# An antibody Fv against a DNA methyltransferase: aromatic rings, small loops and a run of acids

The target is a DNA methyltransferase from Spirochaetales, or possibly one domain of it. The site sets two chemical problems side by side. One part is nonpolar, with tryptophans, leucines and a proline exposed to the binder. The other is a run of glutamates leading into a short glycine-valine-alanine stretch, where negative charge and nonpolar surface lie close together. The binder is an antibody Fv. Every structure here is a model, and every binding effect was computed from those modelled interfaces, not measured.

Target: MSTPSTMAVVDCVRAIPPGRVASYGSIAAMSGNPSGASGARQVARILHSMSRTHNLPWWRVVKKDGSIALSEEGGLDLQRQLLEEEGVAFMEGGRVDMEEFGFY

Starting design: VH: QVQLVQSGSELKKPGASVKVSCKASEYTDNYTLWNWVKQAPGQGFEWMGWITAVGNELTYAQGFTGRFVFSLDTSVSTAYLQISSLKAEDTATYYCANNGNASLAYWGQGTTVTVSS VL: DVVMTQTPPSLPVNPGEPASISCRSSQSLLRSSSYTFLHWYLQKPGQSPQLLIYKGSNRASGVPDRFSGSGSGTDFTLKISWVEAEDVGVYFCSQLRRVARTFGGGTKLEIK

Residues are numbered sequentially along each chain, not by an antibody scheme. H: and L: mark the binder's heavy and light chains, and target residues carry no prefix. "The parent" is the best design so far, to which each change was made.

In the starting model, H:Y31 covered W58, W59, L78 and L82, while L:F37 lay along E84, G87, V88 and A89. L:K55 and L:R101 formed salt bridges with E84 and E85. H:E57 paired with R60 but also sat near the like-charged E86.

## P18 and the acidic stretch

Trial 1 made the change L:V99Y, in CDR-L3. It was predicted to bind about as tightly as the parent, which was kept. L:V99 had packed against P18; the tyrosine made only slight contact there. L:Y35 also lost its hydrogen bond to E84 and its packing on E84 and F90. Fewer contacts would ordinarily point to a less favorable prediction, so they do not explain the level result.

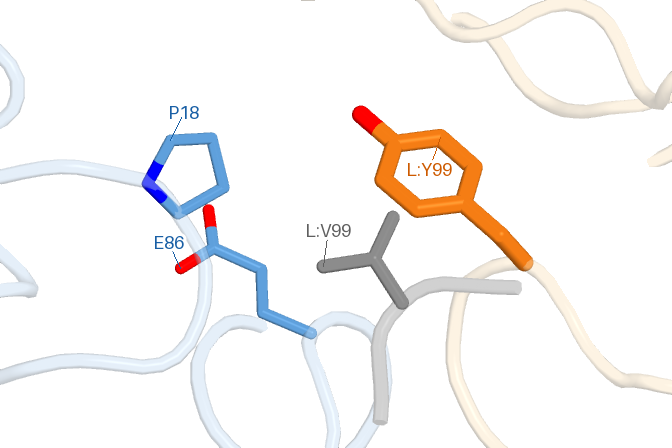
Close-up of L:V99Y with the target's P18 and E86; the old side chain is gray, the new one orange and the target residues blue. Throughout, dashed lines are the polar contacts of just the one model drawn; the text goes by what most predictions agree on, which may be fewer bonds.

Trial 2 made the change H:S103F, in CDR-H3. It was predicted to bind far more weakly, and the parent stayed. The serine had only brushed E85. With phenylalanine, the model could not place the side chain reliably, so there are no new contacts to interpret. The much larger side chain may simply have been too big for this spot.

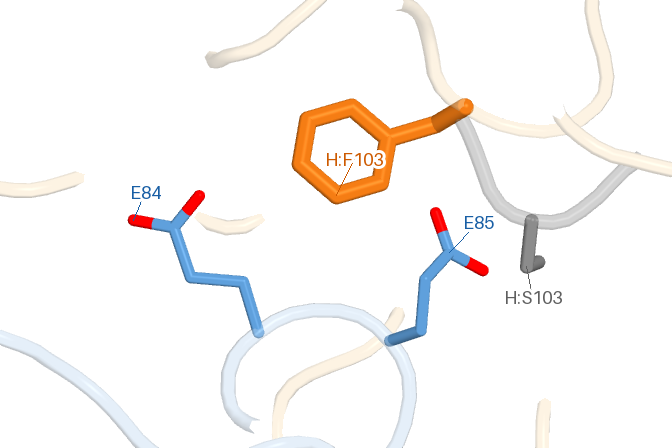
Close-up of H:S103F with the target's E84 and E85.

Trial 3 made the change L:R31N, in CDR-L1. It was predicted to bind far more tightly and became the new parent. The arginine had formed a salt bridge with E100, hydrogen-bonded to the backbone of G87 and packed on F101. The asparagine made only light contact with D97 and E100. Elsewhere, L:V99 gained packing on E86, while L:Y35 lost its hydrogen bond to E84 and its packing on E84 and A89. On paper this is a net loss of interactions, so the contacts do not account for the large gain.

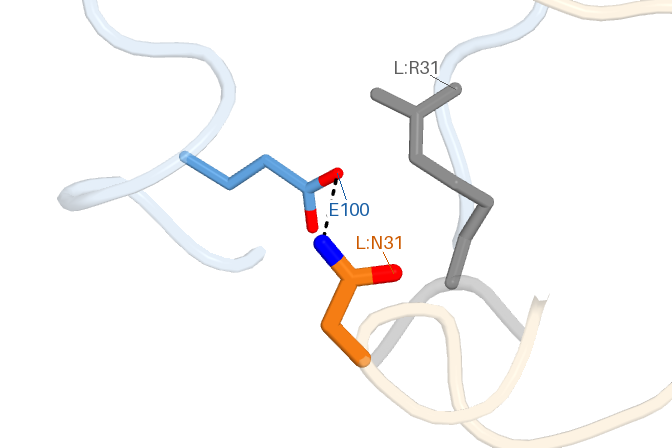
Close-up of L:R31N with the target's E100, the old binder laid onto the new pose.

## CDR-H2 beside P18, N55 and W59

Trial 4 made the change H:T59R. It was computed to be strongly unfavorable, and the parent was retained. The threonine had lightly touched P18. The arginine had no reliably modelled position, so its contacts cannot be read. One plausible reason is that a long, charged side chain gains little from a nonpolar proline.

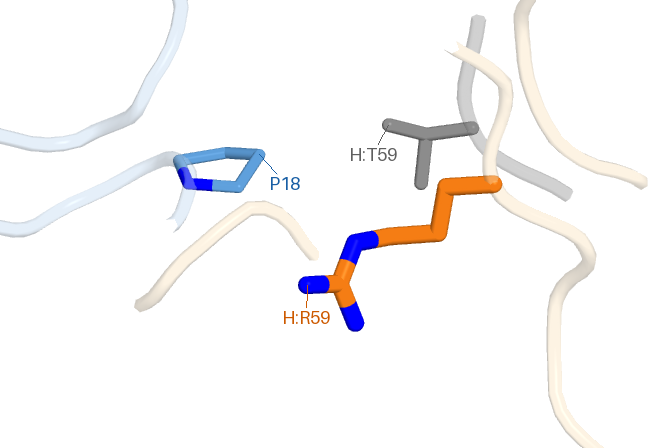
Close-up of H:T59R with the target's P18.

Trial 5 made the change H:V54A. It was predicted to bind more tightly, a clear gain, and was carried forward as the parent. Both the valine and the alanine packed on W59, so that contact survived the loss of bulk. What changed was around N55: the backbones of H:A53 and H:G55 each gained a hydrogen bond to it, as did H:N56. The smaller side chain may have given the loop room to make these polar contacts.

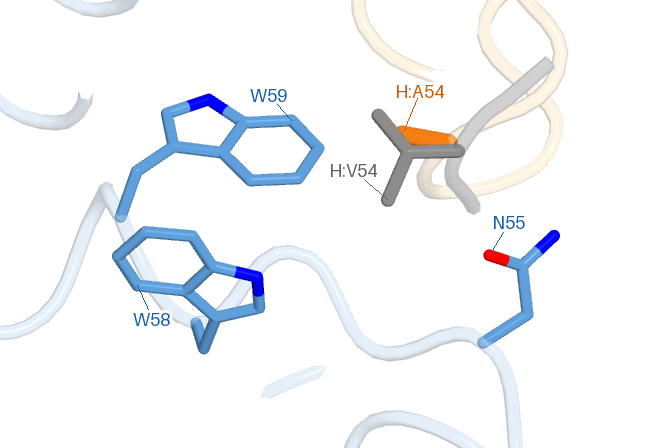
Close-up of H:V54A with the target's N55, W58 and W59.

Trial 6 made the change H:G55L, next door. It was predicted to bind more weakly, and the parent held. The glycine's backbone had hydrogen-bonded to N55. The leucine packed on L56, P57 and W59 instead, but that backbone bond disappeared, along with those from H:A53 and H:N56. The added nonpolar contact probably did not repay the lost polar ones.

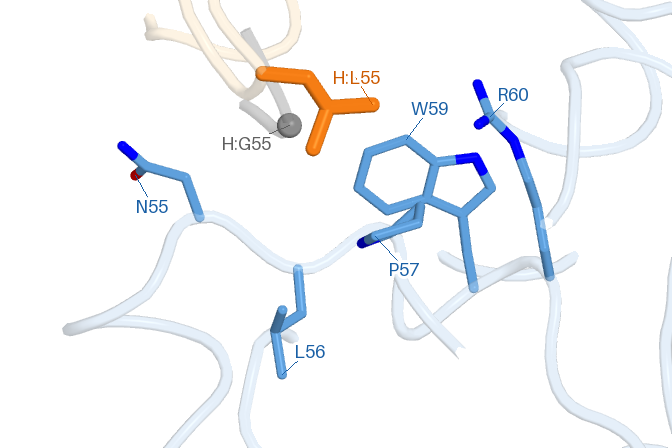
Close-up of H:G55L with the target's N55, L56, P57, W59 and R60.

## The tryptophans, the glutamates and N55

Trial 7 made the change H:Y31N, in CDR-H1. It was predicted to bind far more weakly, so the parent did not change. The tyrosine had hydrogen-bonded to W58 and packed on W58, W59, L78 and L82. No dependable placement was found for the asparagine. A small polar side chain has no ring with which to cover such a broad nonpolar surface, which likely explains much of the loss.

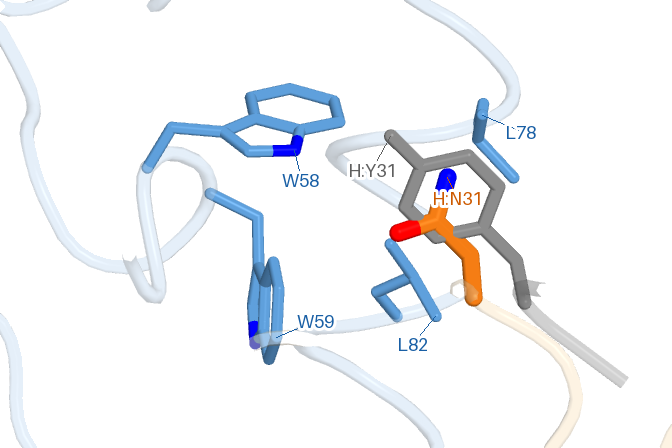
Close-up of H:Y31N with the target's W58, W59, L78 and L82.

Trial 8 returned to CDR-H3 with the change H:S103R. It was computed to be strongly unfavorable, and the parent remained in place. In this parent the serine hydrogen-bonded to E85; the arginine formed a salt bridge with E84 instead. Opposite charge was therefore not enough. Like the phenylalanine of Trial 2, arginine is much larger than serine, and size is the simplest reason that fits both results.

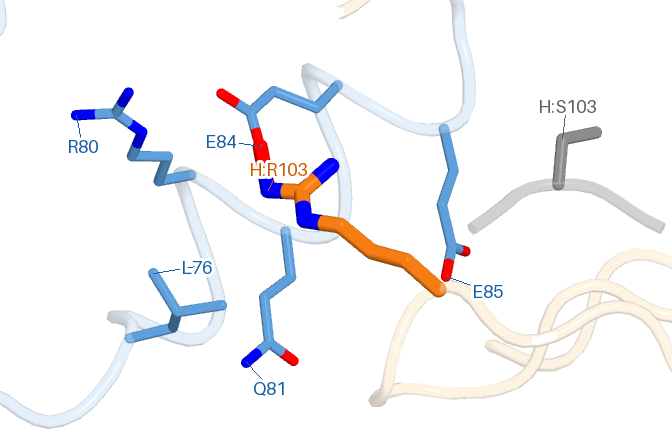
Close-up of H:S103R with the target's L76, R80, Q81, E84 and E85, the old binder laid onto the new pose.

Trial 9 made the change L:F37K, in CDR-L1. It was predicted to bind far more weakly, and the parent was kept. The phenylalanine had packed on E84, G87, V88 and A89. The lysine still packed on E84 and hydrogen-bonded to the backbone of E84 and V88, but the rest of that packing was gone, and L:L96 lost its packing on G87. Polar bonds and a positive charge seem a poor substitute for an aromatic ring here.

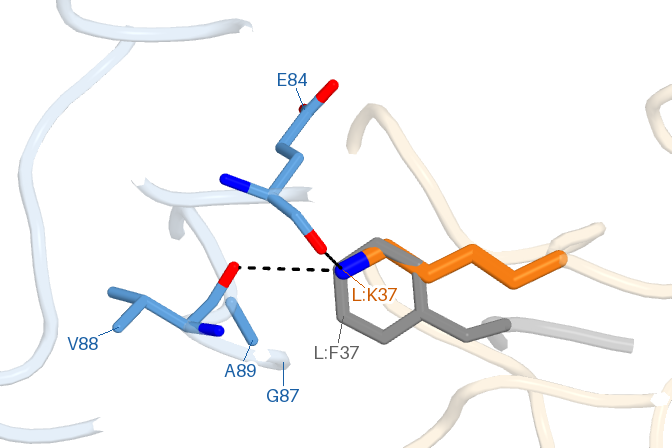
Close-up of L:F37K with the target's E84, G87, V88 and A89.

Trial 10 made the change H:G55E, in CDR-H2. It was predicted to bind far more weakly, leaving the parent as it was. The glycine's backbone bond to N55 was again at stake, and the model gave no trustworthy position for the glutamate. Since leucine at this position was also unfavorable, the likely shared problem is having a sizeable side chain where glycine has none.

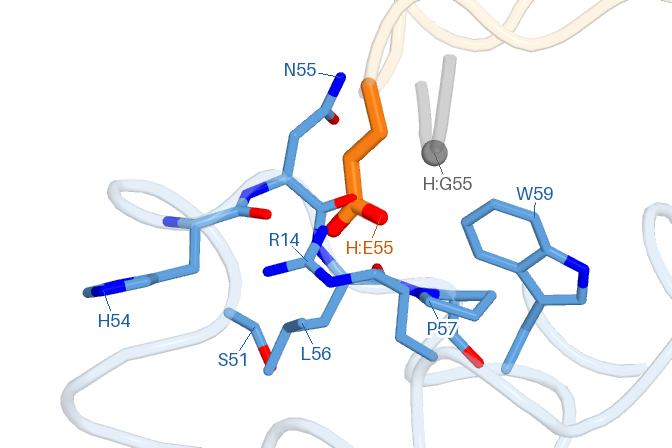
Close-up of H:G55E with the target's R14, S51, H54, N55, L56, P57 and W59, the variant laid onto the earlier design's pose.

## CDR-L3 over E85 and G87

Trial 11 made the change L:L96N. It was computed to be strongly unfavorable, and the parent stood. The leucine had packed on E85 and G87; the asparagine hydrogen-bonded to the backbone of E84 and E85. H:W50 gained packing on E86, L:Y35 gained packing on E84, and L:R97 gained a salt bridge with E100. Against these, the backbone-to-backbone hydrogen bond between L:V99 and E86 was lost. The missing nonpolar packing may have mattered more than the new polar contacts.

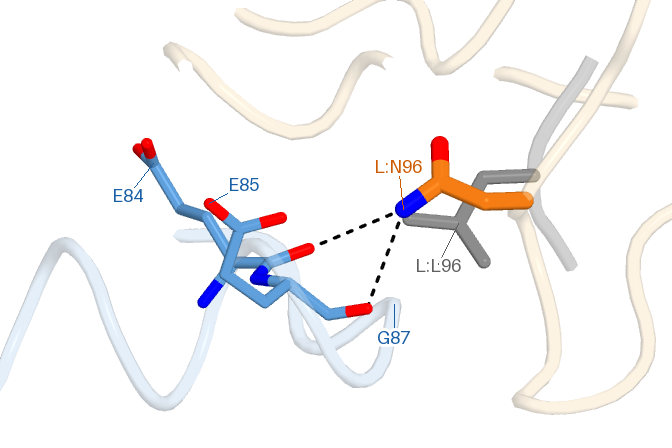
Close-up of L:L96N with the target's E84, E85 and G87.

Trial 12 made the change L:L96Y at the same position. It was predicted to bind more weakly, though not as drastically as the asparagine, and the parent was unchanged. The tyrosine packed on E84 and E85 but no longer on G87. H:W50 and L:Y35 made the same gains as in Trial 11, and L:R97 hydrogen-bonded to the backbone of G87. The bond between L:V99 and E86 was lost once more. Both replacements gave up that bond and the packing on G87, a shared loss that may explain why leucine was preferred.

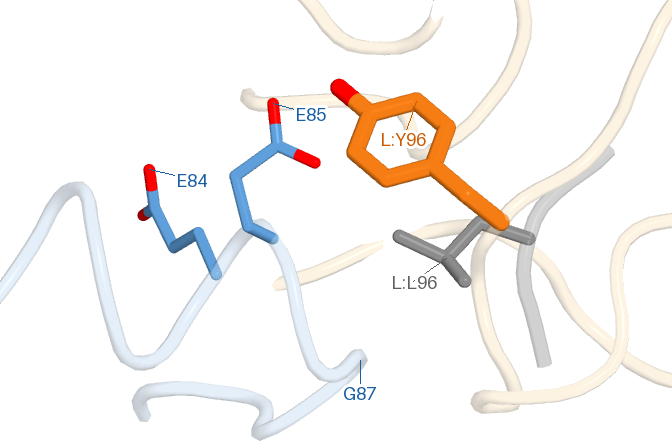
Close-up of L:L96Y with the target's E84, E85 and G87.

## The acidic stretch from CDR-H1, CDR-L2 and CDR-L1

Trial 13 made the change H:L33K, in CDR-H1. It was predicted to bind more tightly, a clear improvement, and became the parent. The leucine had packed on E85; the lysine kept that packing and added a salt bridge to the same residue. H:A102 gained packing on E84, while L:R101 lost its salt bridge to E85 and its hydrogen bond to that residue's backbone. A positive charge facing a glutamate is the likely benefit, even though another positive residue gave up its own pairing.

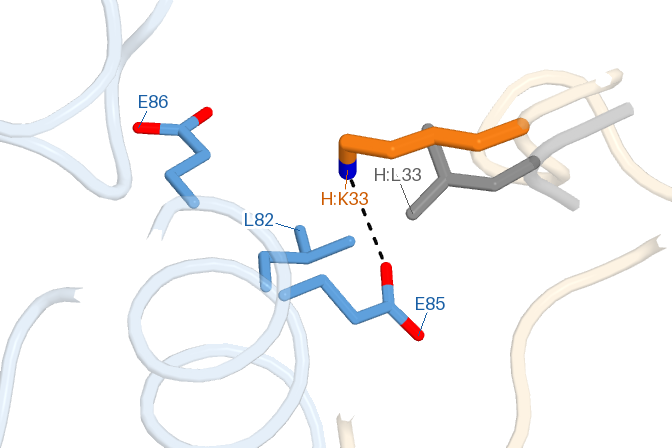
Close-up of H:L33K with the target's L82, E85 and E86.

Trial 14 made the change L:K55G, in CDR-L2. It was predicted to bind more weakly, so the parent continued. The lysine had formed a salt bridge with E84; the glycine made no lasting contact with the target. L:R98 gained a salt bridge with E100, which evidently did not compensate. Losing the charge opposite E84 is the likeliest explanation.

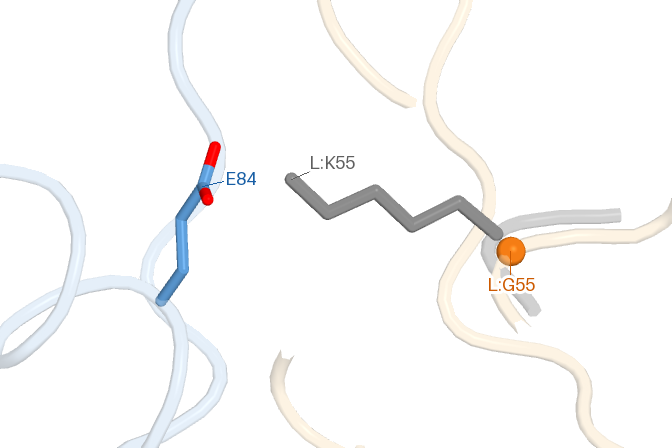
Close-up of L:K55G with the target's E84.

Trial 15 made the change L:F37L, in CDR-L1. It was predicted to bind far more weakly, and the parent was retained. Where the phenylalanine had packed on E84, G87, V88 and A89, the leucine only grazed E84 and G87. The backbone bond between L:V99 and E86 was lost too. Leucine is nonpolar but smaller and not aromatic, so greasiness alone was probably not enough.

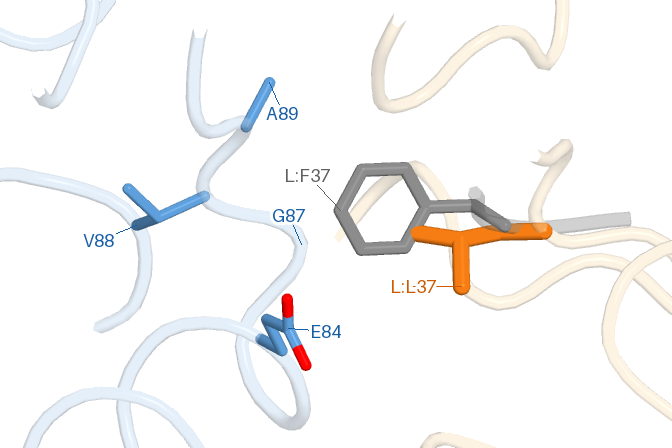
Close-up of L:F37L with the target's E84, G87, V88 and A89.

The best design was therefore the parent from Trial 13, which combines L:R31N, H:V54A and H:L33K. It was predicted to bind far more tightly than the starting design.

Final design: VH: QVQLVQSGSELKKPGASVKVSCKASEYTDNYTKWNWVKQAPGQGFEWMGWITAAGNELTYAQGFTGRFVFSLDTSVSTAYLQISSLKAEDTATYYCANNGNASLAYWGQGTTVTVSS VL: DVVMTQTPPSLPVNPGEPASISCRSSQSLLNSSSYTFLHWYLQKPGQSPQLLIYKGSNRASGVPDRFSGSGSGTDFTLKISWVEAEDVGVYFCSQLRRVARTFGGGTKLEIK

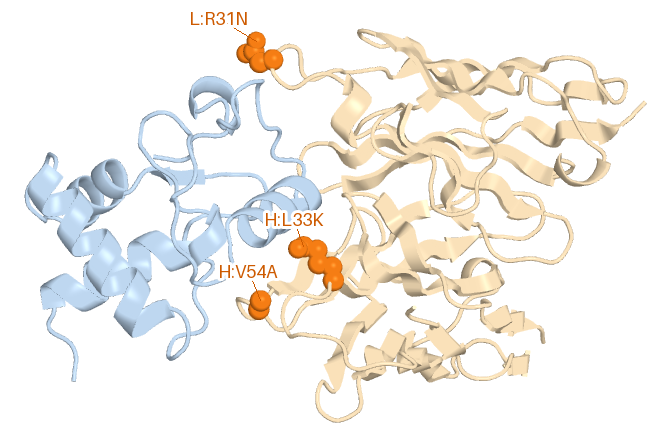
The whole final complex, with the target in pale blue, the binder in pale orange and the side chains that differ from the start as orange spheres.

## What this target wants from a binder

The predictions favor aromatic rings at two anchor positions: H:Y31 over W58, W59, L78 and L82, and L:F37 along E84 to A89. Asparagine was a poor replacement for the first in the models, as were lysine and leucine for the second. At L:96 the predictions favor leucine over both asparagine and tyrosine.

In CDR-H2 they favor little bulk: alanine at H:54 against W59, and glycine at H:55, where the loop meets N55. Arginine at H:59, beside P18, is best avoided, as are large side chains at H:103, whether aromatic or charged.

The glutamates do reward positive charge in these predictions, but only in the right places. Lysine was favored at H:33 opposite E85 and at L:55 opposite E84, whereas positive charge was unfavorable at H:103 and L:37. At L:31, asparagine was strongly favored over arginine despite the lost salt bridge, a preference worth using but not one the contacts explain. L:99 appeared indifferent between valine and tyrosine, at least in the starting design. The broader lesson the predictions favor is to keep the packing first, then add charge where a side chain can reach a glutamate without giving that packing up.